# Side-chain swaps in a minibinder against a Fur family regulator

A tyrosine stands in the middle of this site, on a helix studded with arginines. It belongs to a ferric uptake regulator of the Fur family from Lewinellaceae, the target of an 84-residue minibinder. Every structure and binding change here comes from computation, and none from experiment.

Target: MARRKTKSQTAILDLLQKEPNALSHDGITAKLEEGMDRVTIYRILNRFVEDGLAHRIVADDGRQYFASCKADCSHDHTAHGHLHFRCVVCDQVECVPGEVDYRLPDGYRVDNSNIILSGSCKTCSEA

Starting binder: SAAARRARMMQMLDDLQYLVSAMMENVETGKVKGRNPEEVKDDLEDMAEMVAQLKVMSKGDPAAKERTARLAAQYKEVVRRVNQ

The predicted pose of the binder on its target:
């Protein structure tokens, strides 16, 4: 078994794992301690996505967000999509438990799904 | 599947392009000198691994092979500039 994680990798993975929301690259940069360069953060995030430790979400604001991929996250692209919710009030992006039933015309094959909804999150709806 | 492998290769090409460009910007602006040397070393080692993987992945795709060769050359220039 090869050595796997540097201090920088551990810091980013720990941040993603404790964070309830998906974070943008800027959000990750802002939450990390001083001294980690954007090149290092970008490289590590891409490696985590490649290795299945995180997944990338493109939200309706055009930004990329990253969330940890817990051990129970599916890596089967045909079996499971990720459901996410962007709050237009607070701009948080949540990984939401749930299913989406969708219908396609005949002749389409779904290889991946990445569904994002937008609206007011639970917190902002209660405020 | 063959489609999934190609998509992975294309993503890795895009990632390496960003990393090479961003690291060269660090060099050109002098920022690399102020960075943690171990982080810079780790960045460069991961990019080297990406180059090696892309050389294997691109063998059956002439366009990807050519793009890989250009990125490999740009990576070598980054390494040379960081080590000056």
């Amino acid at each position: 078994m090869a050595r796997r994680k540097t201090k920088s990798q551990t810091a980013i993975l720990d941040l993603l794992q404790k964070e309830p929301n998906a974070l943008s690259h800027d959000g990750i940069t802002a939450k990390l301690e001083e001294g980690m360069d954007r090149v290092t953060i970008y490289r590590i995030l891409n490696r985590f996505v490649e290795d299945g430790l995180a997944h990338r979400i493109v939200a309706d604001d055009g930004r990329q967000y990253f969330a940890s991929c817990k051990a129970d996250c599916s890596h089967d692209h045909t079996a499971h999509g990720h459901l996410h919710f962007r709050c237009v009030v607070c701009d948080q992006v949540e990984c939401v438990p749930g299913e989406v039933d969708y219908r396609l015309p005949d002749g389409y094959r779904v290889d991946n799904s990445n569904i994002i909804l937008s609206g007011s999150c639970k917190t902002c709806s209660e405020a | 599947s063959a489609a999934a492998r190609r998509a992975r290769m294309m993503q890795m090409l895009d990632d390496l392009q960003y990393l090479v460009s961003a690291m060269m910007e660090n060099v050109e602006t002098g920022k690399v000198k102020g960075r943690n040397p171990e982080e810079v070393k780790d960045d460069l080692e991961d990019m080297a691994e990406m180059v090696a993987q892309l050389k294997v992945m691109s063998k059956g795709d002439p366009a990807a092979k050519e793009r890989t060769a250009r990125l490999a050359a740009q990576y070598k220039e980054v390494v040379r500039r960081v080590n000056q």

The binder's helix 1 runs past the target's Val39, Tyr42 and Asn46, a loop meets the target's Asp37, and helix 2 faces the target's Ser8, Thr40, Arg43 and Arg47. Every swap is in the binder. Each trial modifies the parent, meaning the leading design at that point.

## 1. S21D/R35M

Ser21, in helix 1, has no stable partner. Arg35, in the loop, forms a salt bridge with the target's Asp37 and a hydrogen bond with its Thr40.

Predicted affinity increases, and this variant becomes the parent. Met35 rests against Asp37, while Asp21 makes no lasting contact. The binder's Glu39 gains a salt bridge to the target's Arg43, though its Arg8 loses one to the target's Glu50. Both swaps make the binder more negative, which may suit this arginine-rich surface.

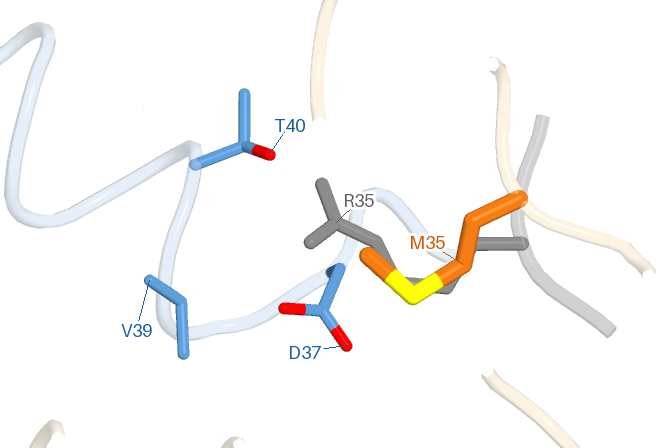
R35M near the target's Asp37, Val39 and Thr40, with the old side chain gray, the new one orange and target residues blue. In every panel, a dashed line is a polar contact in that particular model; the description keeps to bonds found in a majority of the models.

## 2. D15M/L19D/D43Y

In helix 1, Asp15 hydrogen-bonds to the target's Tyr42, and Leu19 lies against its Val39 and Tyr42. In helix 2, Asp43 hydrogen-bonds to the target's Thr40 and pairs with its Arg43.

The calculation strongly disfavors the variant and finds no reliable pose. Plausible causes include a charge placed against nonpolar groups and a bulky ring replacing a well-paired carboxylate.

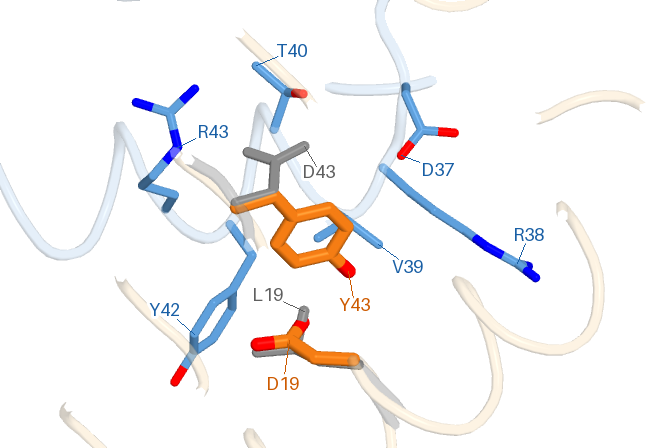
D43Y and L19D, overlaid on the parent's pose, near the target's Val39, Thr40, Tyr42 and Arg43.

## 3. L19R/E39Y/D42H

Leu19 again touches the target's Val39 and Tyr42. In helix 2, Glu39 bonds to the target's Ser8 and Arg43, and Asp42 leans on that same arginine.

The predicted effect is strongly negative, with no dependable complex to inspect. Removing two acids and adding an arginine probably makes the binder a poor match for a positive surface.

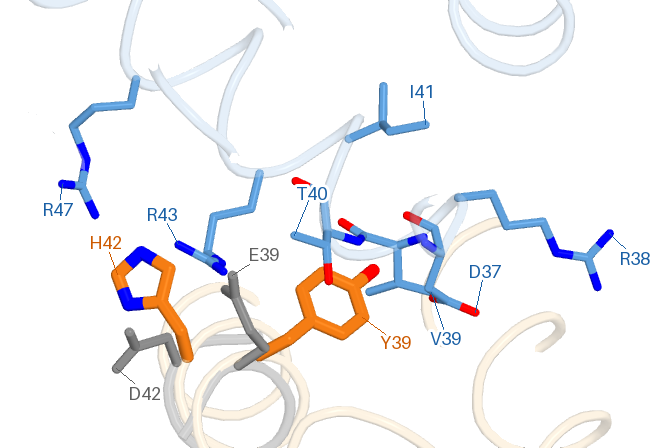
E39Y and D42H, overlaid on the parent's pose, near the target's Thr40, Arg43 and Arg47.

## 4. Q11I/E25D/D43E

In helix 1, Gln11 touches the target's Gln64, and Glu25 forms a salt bridge with its Arg38. Asp43 engages the target's Val39, Thr40 and Arg43.

Predicted affinity decreases sharply, and the binder's placement becomes uncertain. Charge is unchanged, so the reach of either acid or the loss of the glutamine may be responsible.

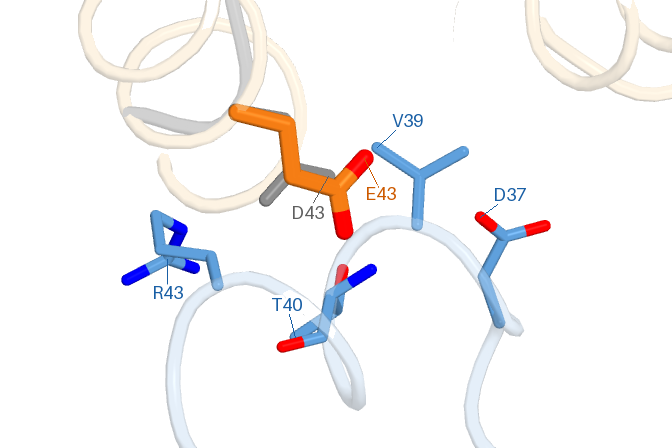
D43E, overlaid on the parent's pose, near the target's Asp37, Val39, Thr40 and Arg43.

## 5. K31D/D43V

Lys31, in the loop, pairs with the target's Asp37. Asp43 bonds to the target's Thr40 and Arg43.

This variant is predicted to bind far worse, without a trustworthy pose. Valine can make neither of those bonds, and an acid at position 31 could repel Asp37.

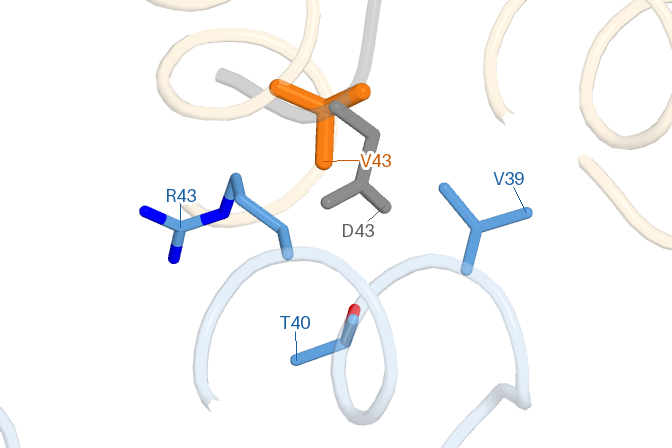
D43V beside the target's Val39, Thr40 and Arg43.

## 6. N26R/M47R

Asn26, in helix 1, hydrogen-bonds to the target's Asp37. Met47, in helix 2, just grazes the target's Val39.

The pair is heavily disfavored by the calculation, which settles on no clear arrangement. Although arginine could pair with Asp37, the added bulk and positive charge may sit badly near the target's own arginines.

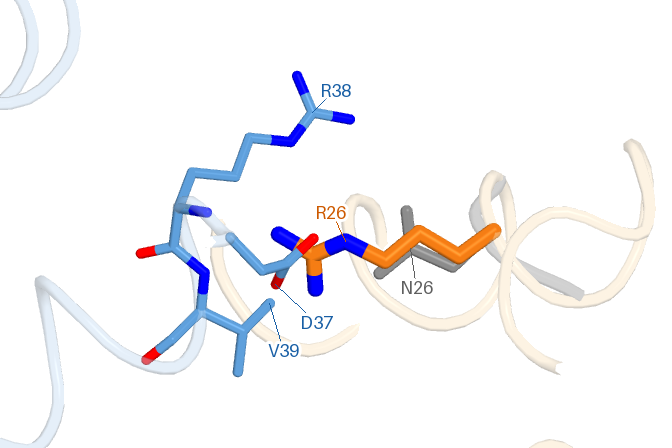
N26R, overlaid on the parent's pose, near the target's Asp37, Arg38 and Val39.

## 7. A22G/E39K

Ala22, in helix 1, touches the target's Arg38. Glu39 bonds to the target's Ser8 and Arg43.

Predicted affinity decreases steeply. Lys39 abandons both partners for the target's Asp37, Gly22 hardly reaches Arg38, and the binder's Asp15 loses its hydrogen bond to the target's Tyr42. The new salt bridge apparently cannot offset these losses, and glycine may also loosen the helix.

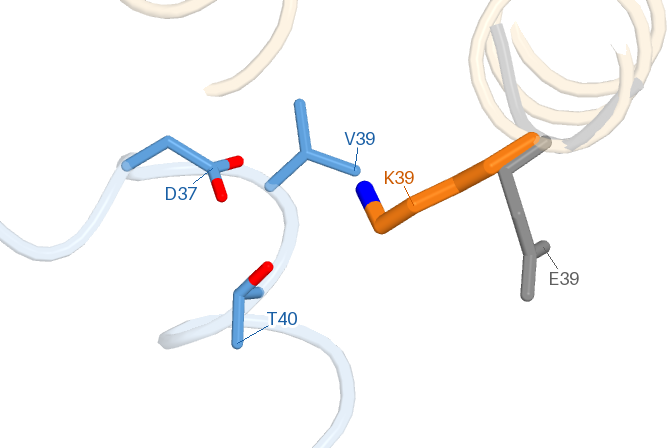
E39K near the target's Asp37, Val39 and Thr40, with the parent overlaid on the variant's pose.

## 8. M12S/D15S/V40A

Met12 in helix 1 and Val40 in helix 2 have no regular contact with the target. Asp15 touches and hydrogen-bonds to the target's Tyr42.

The predicted effect is positive, and all three swaps pass into the new parent. Ser15 keeps the hydrogen bond, while Ser12 and Ala40 remain out of contact. The binder's Gln11, Leu19 and Asp46 pick up contacts with the target, the first with Arg56 and the others with Arg43, although some packing elsewhere is lost. Smaller side chains may let the helices settle differently, but no single swap can be credited.

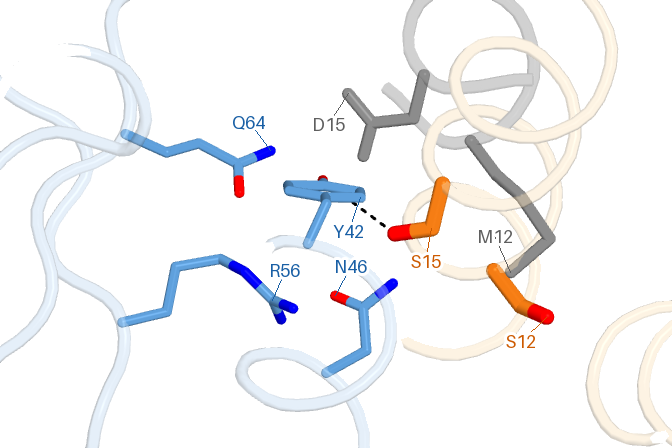
D15S and M12S near the target's Tyr42, Asn46, Arg56 and Gln64.

## 9. Y18S/E39T

Tyr18, in helix 1, lies against the target's His25 and Tyr42 and hydrogen-bonds to its Arg38. Glu39 now bonds to the target's Ser8 and touches its Thr40.

The variant is predicted to bind much worse, and no credible pose emerges. Serine cannot cover the ring's surface, and threonine may fall short of Ser8.

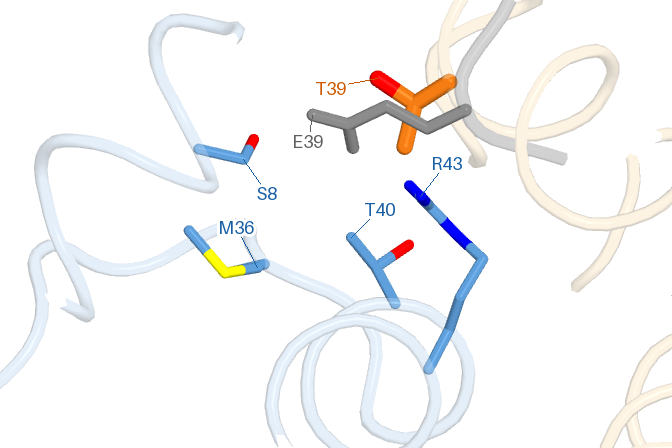
E39T near the target's Ser8, Met36, Thr40 and Arg43.

## 10. K31R/E39Q

Lys31 now lies close to a like charge, the target's Arg38. Glu39 contacts the target's Ser8 and Thr40.

Predicted affinity is essentially unchanged, so the parent stays. Arg31 finds no consistent partner, while Gln39 preserves both contacts. This suggests that hydrogen bonding matters more than negative charge at position 39.

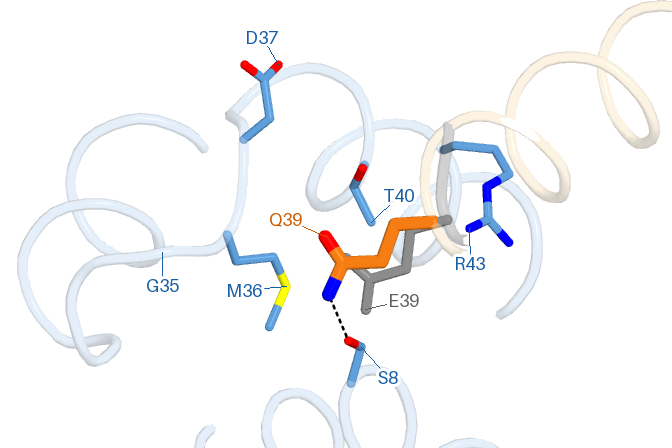
E39Q near the target's Ser8, Asp37, Thr40 and Arg43.

## 11. N26I/D46N

Asn26 hydrogen-bonds to the target's Asp37. Asp46, in helix 2, forms salt bridges with the target's Arg43 and Arg47.

The calculation disfavors this pair by a wide margin. The binder shifts, leaving Ile26 only brushing Asp37 and Asn46 skimming the target's Tyr42, and its Glu39 lets go of the target's Ser8. Isoleucine cannot hydrogen-bond through its side chain and asparagine cannot form salt bridges, so either swap could have released the pose.

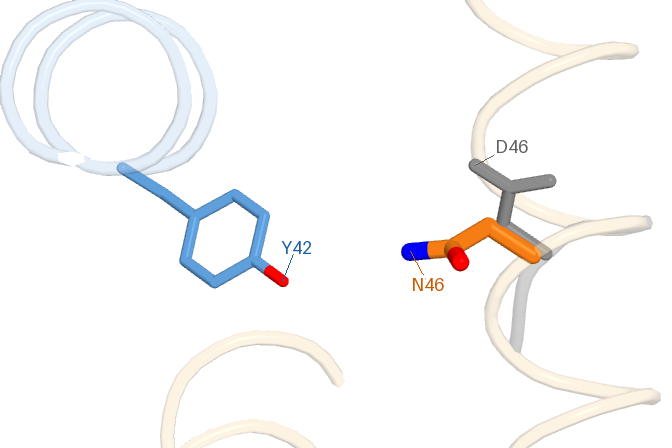
D46N near the target's Tyr42, with the parent overlaid on the variant's pose.

## 12. L19S/E25Q

Leu19 nestles against the target's Val39, Tyr42 and Arg43. Glu25 pairs with the target's Arg38.

The predicted effect is about neutral, and the parent is retained. Ser19 makes only faint contact with Val39 and Tyr42, and Gln25 holds Arg38 through a hydrogen bond. Neither the leucine's bulk nor the glutamate's charge seems essential.

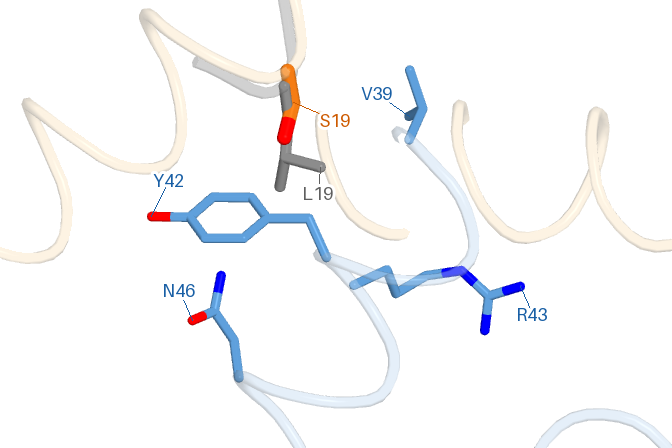
L19S near the target's Val39, Tyr42, Arg43 and Asn46.

## 13. L19V/E39S

Leu19 touches the target's Val39, Tyr42 and Arg43, and Glu39 its Ser8 and Thr40.

A large decrease in affinity is predicted, with the pose left unresolved. Since position 19 accepted serine, suspicion falls on the shortened side chain at 39, though branched valine could also fit the helix poorly.

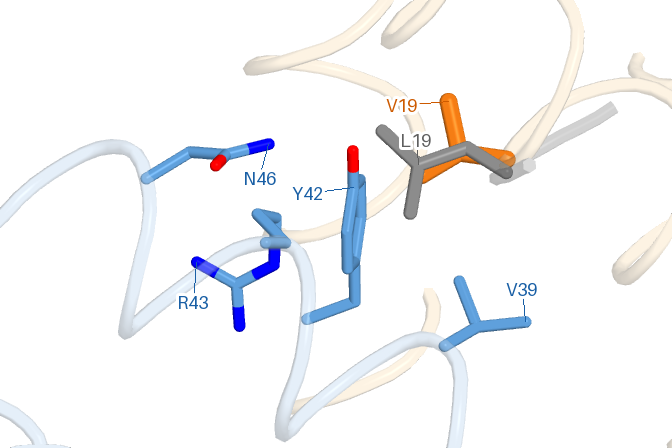
L19V near the target's Val39, Tyr42, Arg43 and Asn46.

## 14. L19F/D43N/E49D

Leu19 has the same neighbors, and Asp43 bonds to the target's Thr40 and Arg43. Glu49, in helix 2, lightly touches the target's Arg47.

The predicted effect is markedly negative. Phe19 keeps the leucine's contacts, and Asp49 loses touch with the target. The binder's Asn43 hydrogen-bonds to Thr40 and Arg43, but the salt bridge is gone, as is the one from the binder's Asp46 to Arg43. Leaving that arginine without its acidic partners is a likely cost.

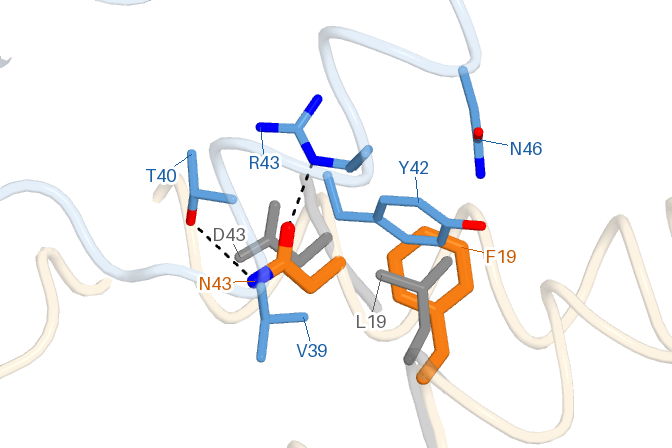
L19F and D43N near the target's Val39, Thr40, Tyr42 and Arg43.

## 15. A22L/E39D

Ala22 now makes only glancing contact with the target's Arg38 and Val39. Glu39 contacts the target's Ser8 and Thr40.

This variant is favored by the calculation and takes over as the parent. Leu22 sits snugly against Arg38 and Val39, and Asp39 keeps the glutamate's partners. The binder's Tyr18 adds a hydrogen bond to the target's His25, and its Met23 regains Val39. Fuller nonpolar packing is a plausible reason, although the shorter acid may contribute.

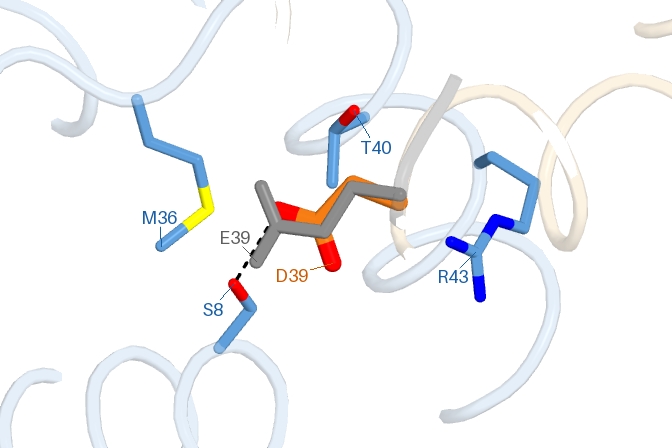
E39D near the target's Ser8, Met36, Thr40 and Arg43.

## 16. E25I/M35A/D43E

Glu25 only skirts the target's Arg38, and Met35 rests on its Asp37. Asp43 still bonds to the target's Thr40 and Arg43.

Predicted affinity decreases. Ile25 has no stable contact, and Ala35 scarcely meets the target. Glu43 touches Arg43 but loses both bonds and approaches the negative Asp37. The extra methylene probably misplaces the carboxylate, and thinner loop packing may add to the loss.

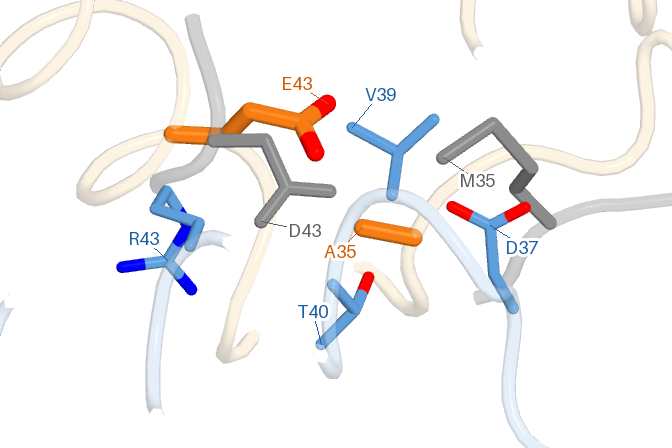
D43E and M35A near the target's Asp37, Val39, Thr40 and Arg43.

## 17. D39S/D46S

Asp39 hydrogen-bonds to the target's Ser8, and Asp46 bridges its Arg43 and Arg47.

The variant is predicted to bind far worse, and its pose cannot be established. Serine likely offers too little reach at position 39 and lacks the charge for salt bridges at 46.

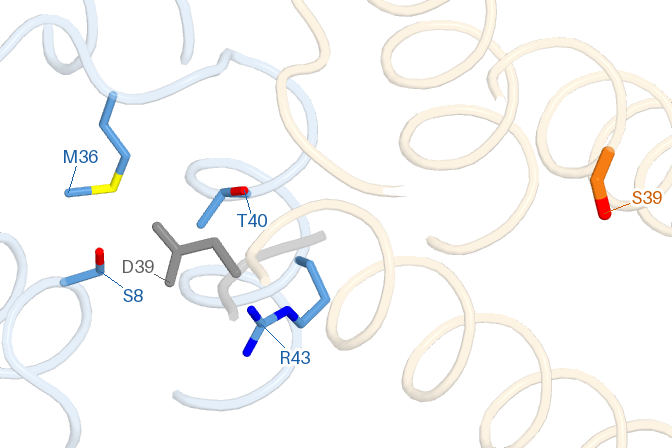
D39S, overlaid on the parent's pose, near the target's Ser8, Met36, Thr40 and Arg43.

## What this target wants

The best design comes from trial 15 and carries M12S/D15S/S21D/A22L/R35M/E39D/V40A. It is predicted to bind far better than the start, with a confidently modelled interface.

Final binder: SAAARRARMMQSLDSLQYLVDLMMENVETGKVKGMNPEDAKDDLEDMAEMVAQLKVMSKGDPAAKERTARLAAQYKEVVRRVNQ

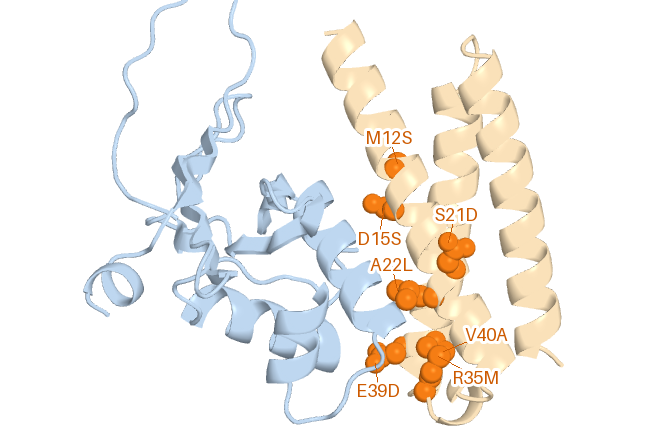
The final complex, with the target pale blue, the binder pale orange and side chains that differ from the start as orange spheres.

Because swaps came in groups, individual preferences are inferences. In helix 2, the predictions favor aspartate at binder position 43, against the target's Thr40 and Arg43, and at 46, between its Arg43 and Arg47. Every variant replacing either one fares worse, even with glutamate or asparagine. Position 39 accepts aspartate, glutamate or glutamine, all able to hydrogen-bond to the target's Ser8.

In helix 1, the predictions favor Tyr18 against the target's His25, Arg38 and Tyr42, and nonpolar Leu22 and Met23 around its Val39. A small polar residue at 15 serves the target's Tyr42 and Asn46, while Asn26 and the loop's Met35 attend to its Asp37. Position 19 works with leucine and tolerates serine.

The calculations argue against adding positive charge near the target's arginines, placing a charged residue at 19, using serine, threonine, tyrosine or lysine at 39, or altering the length or charge of the aspartates at 43 and 46.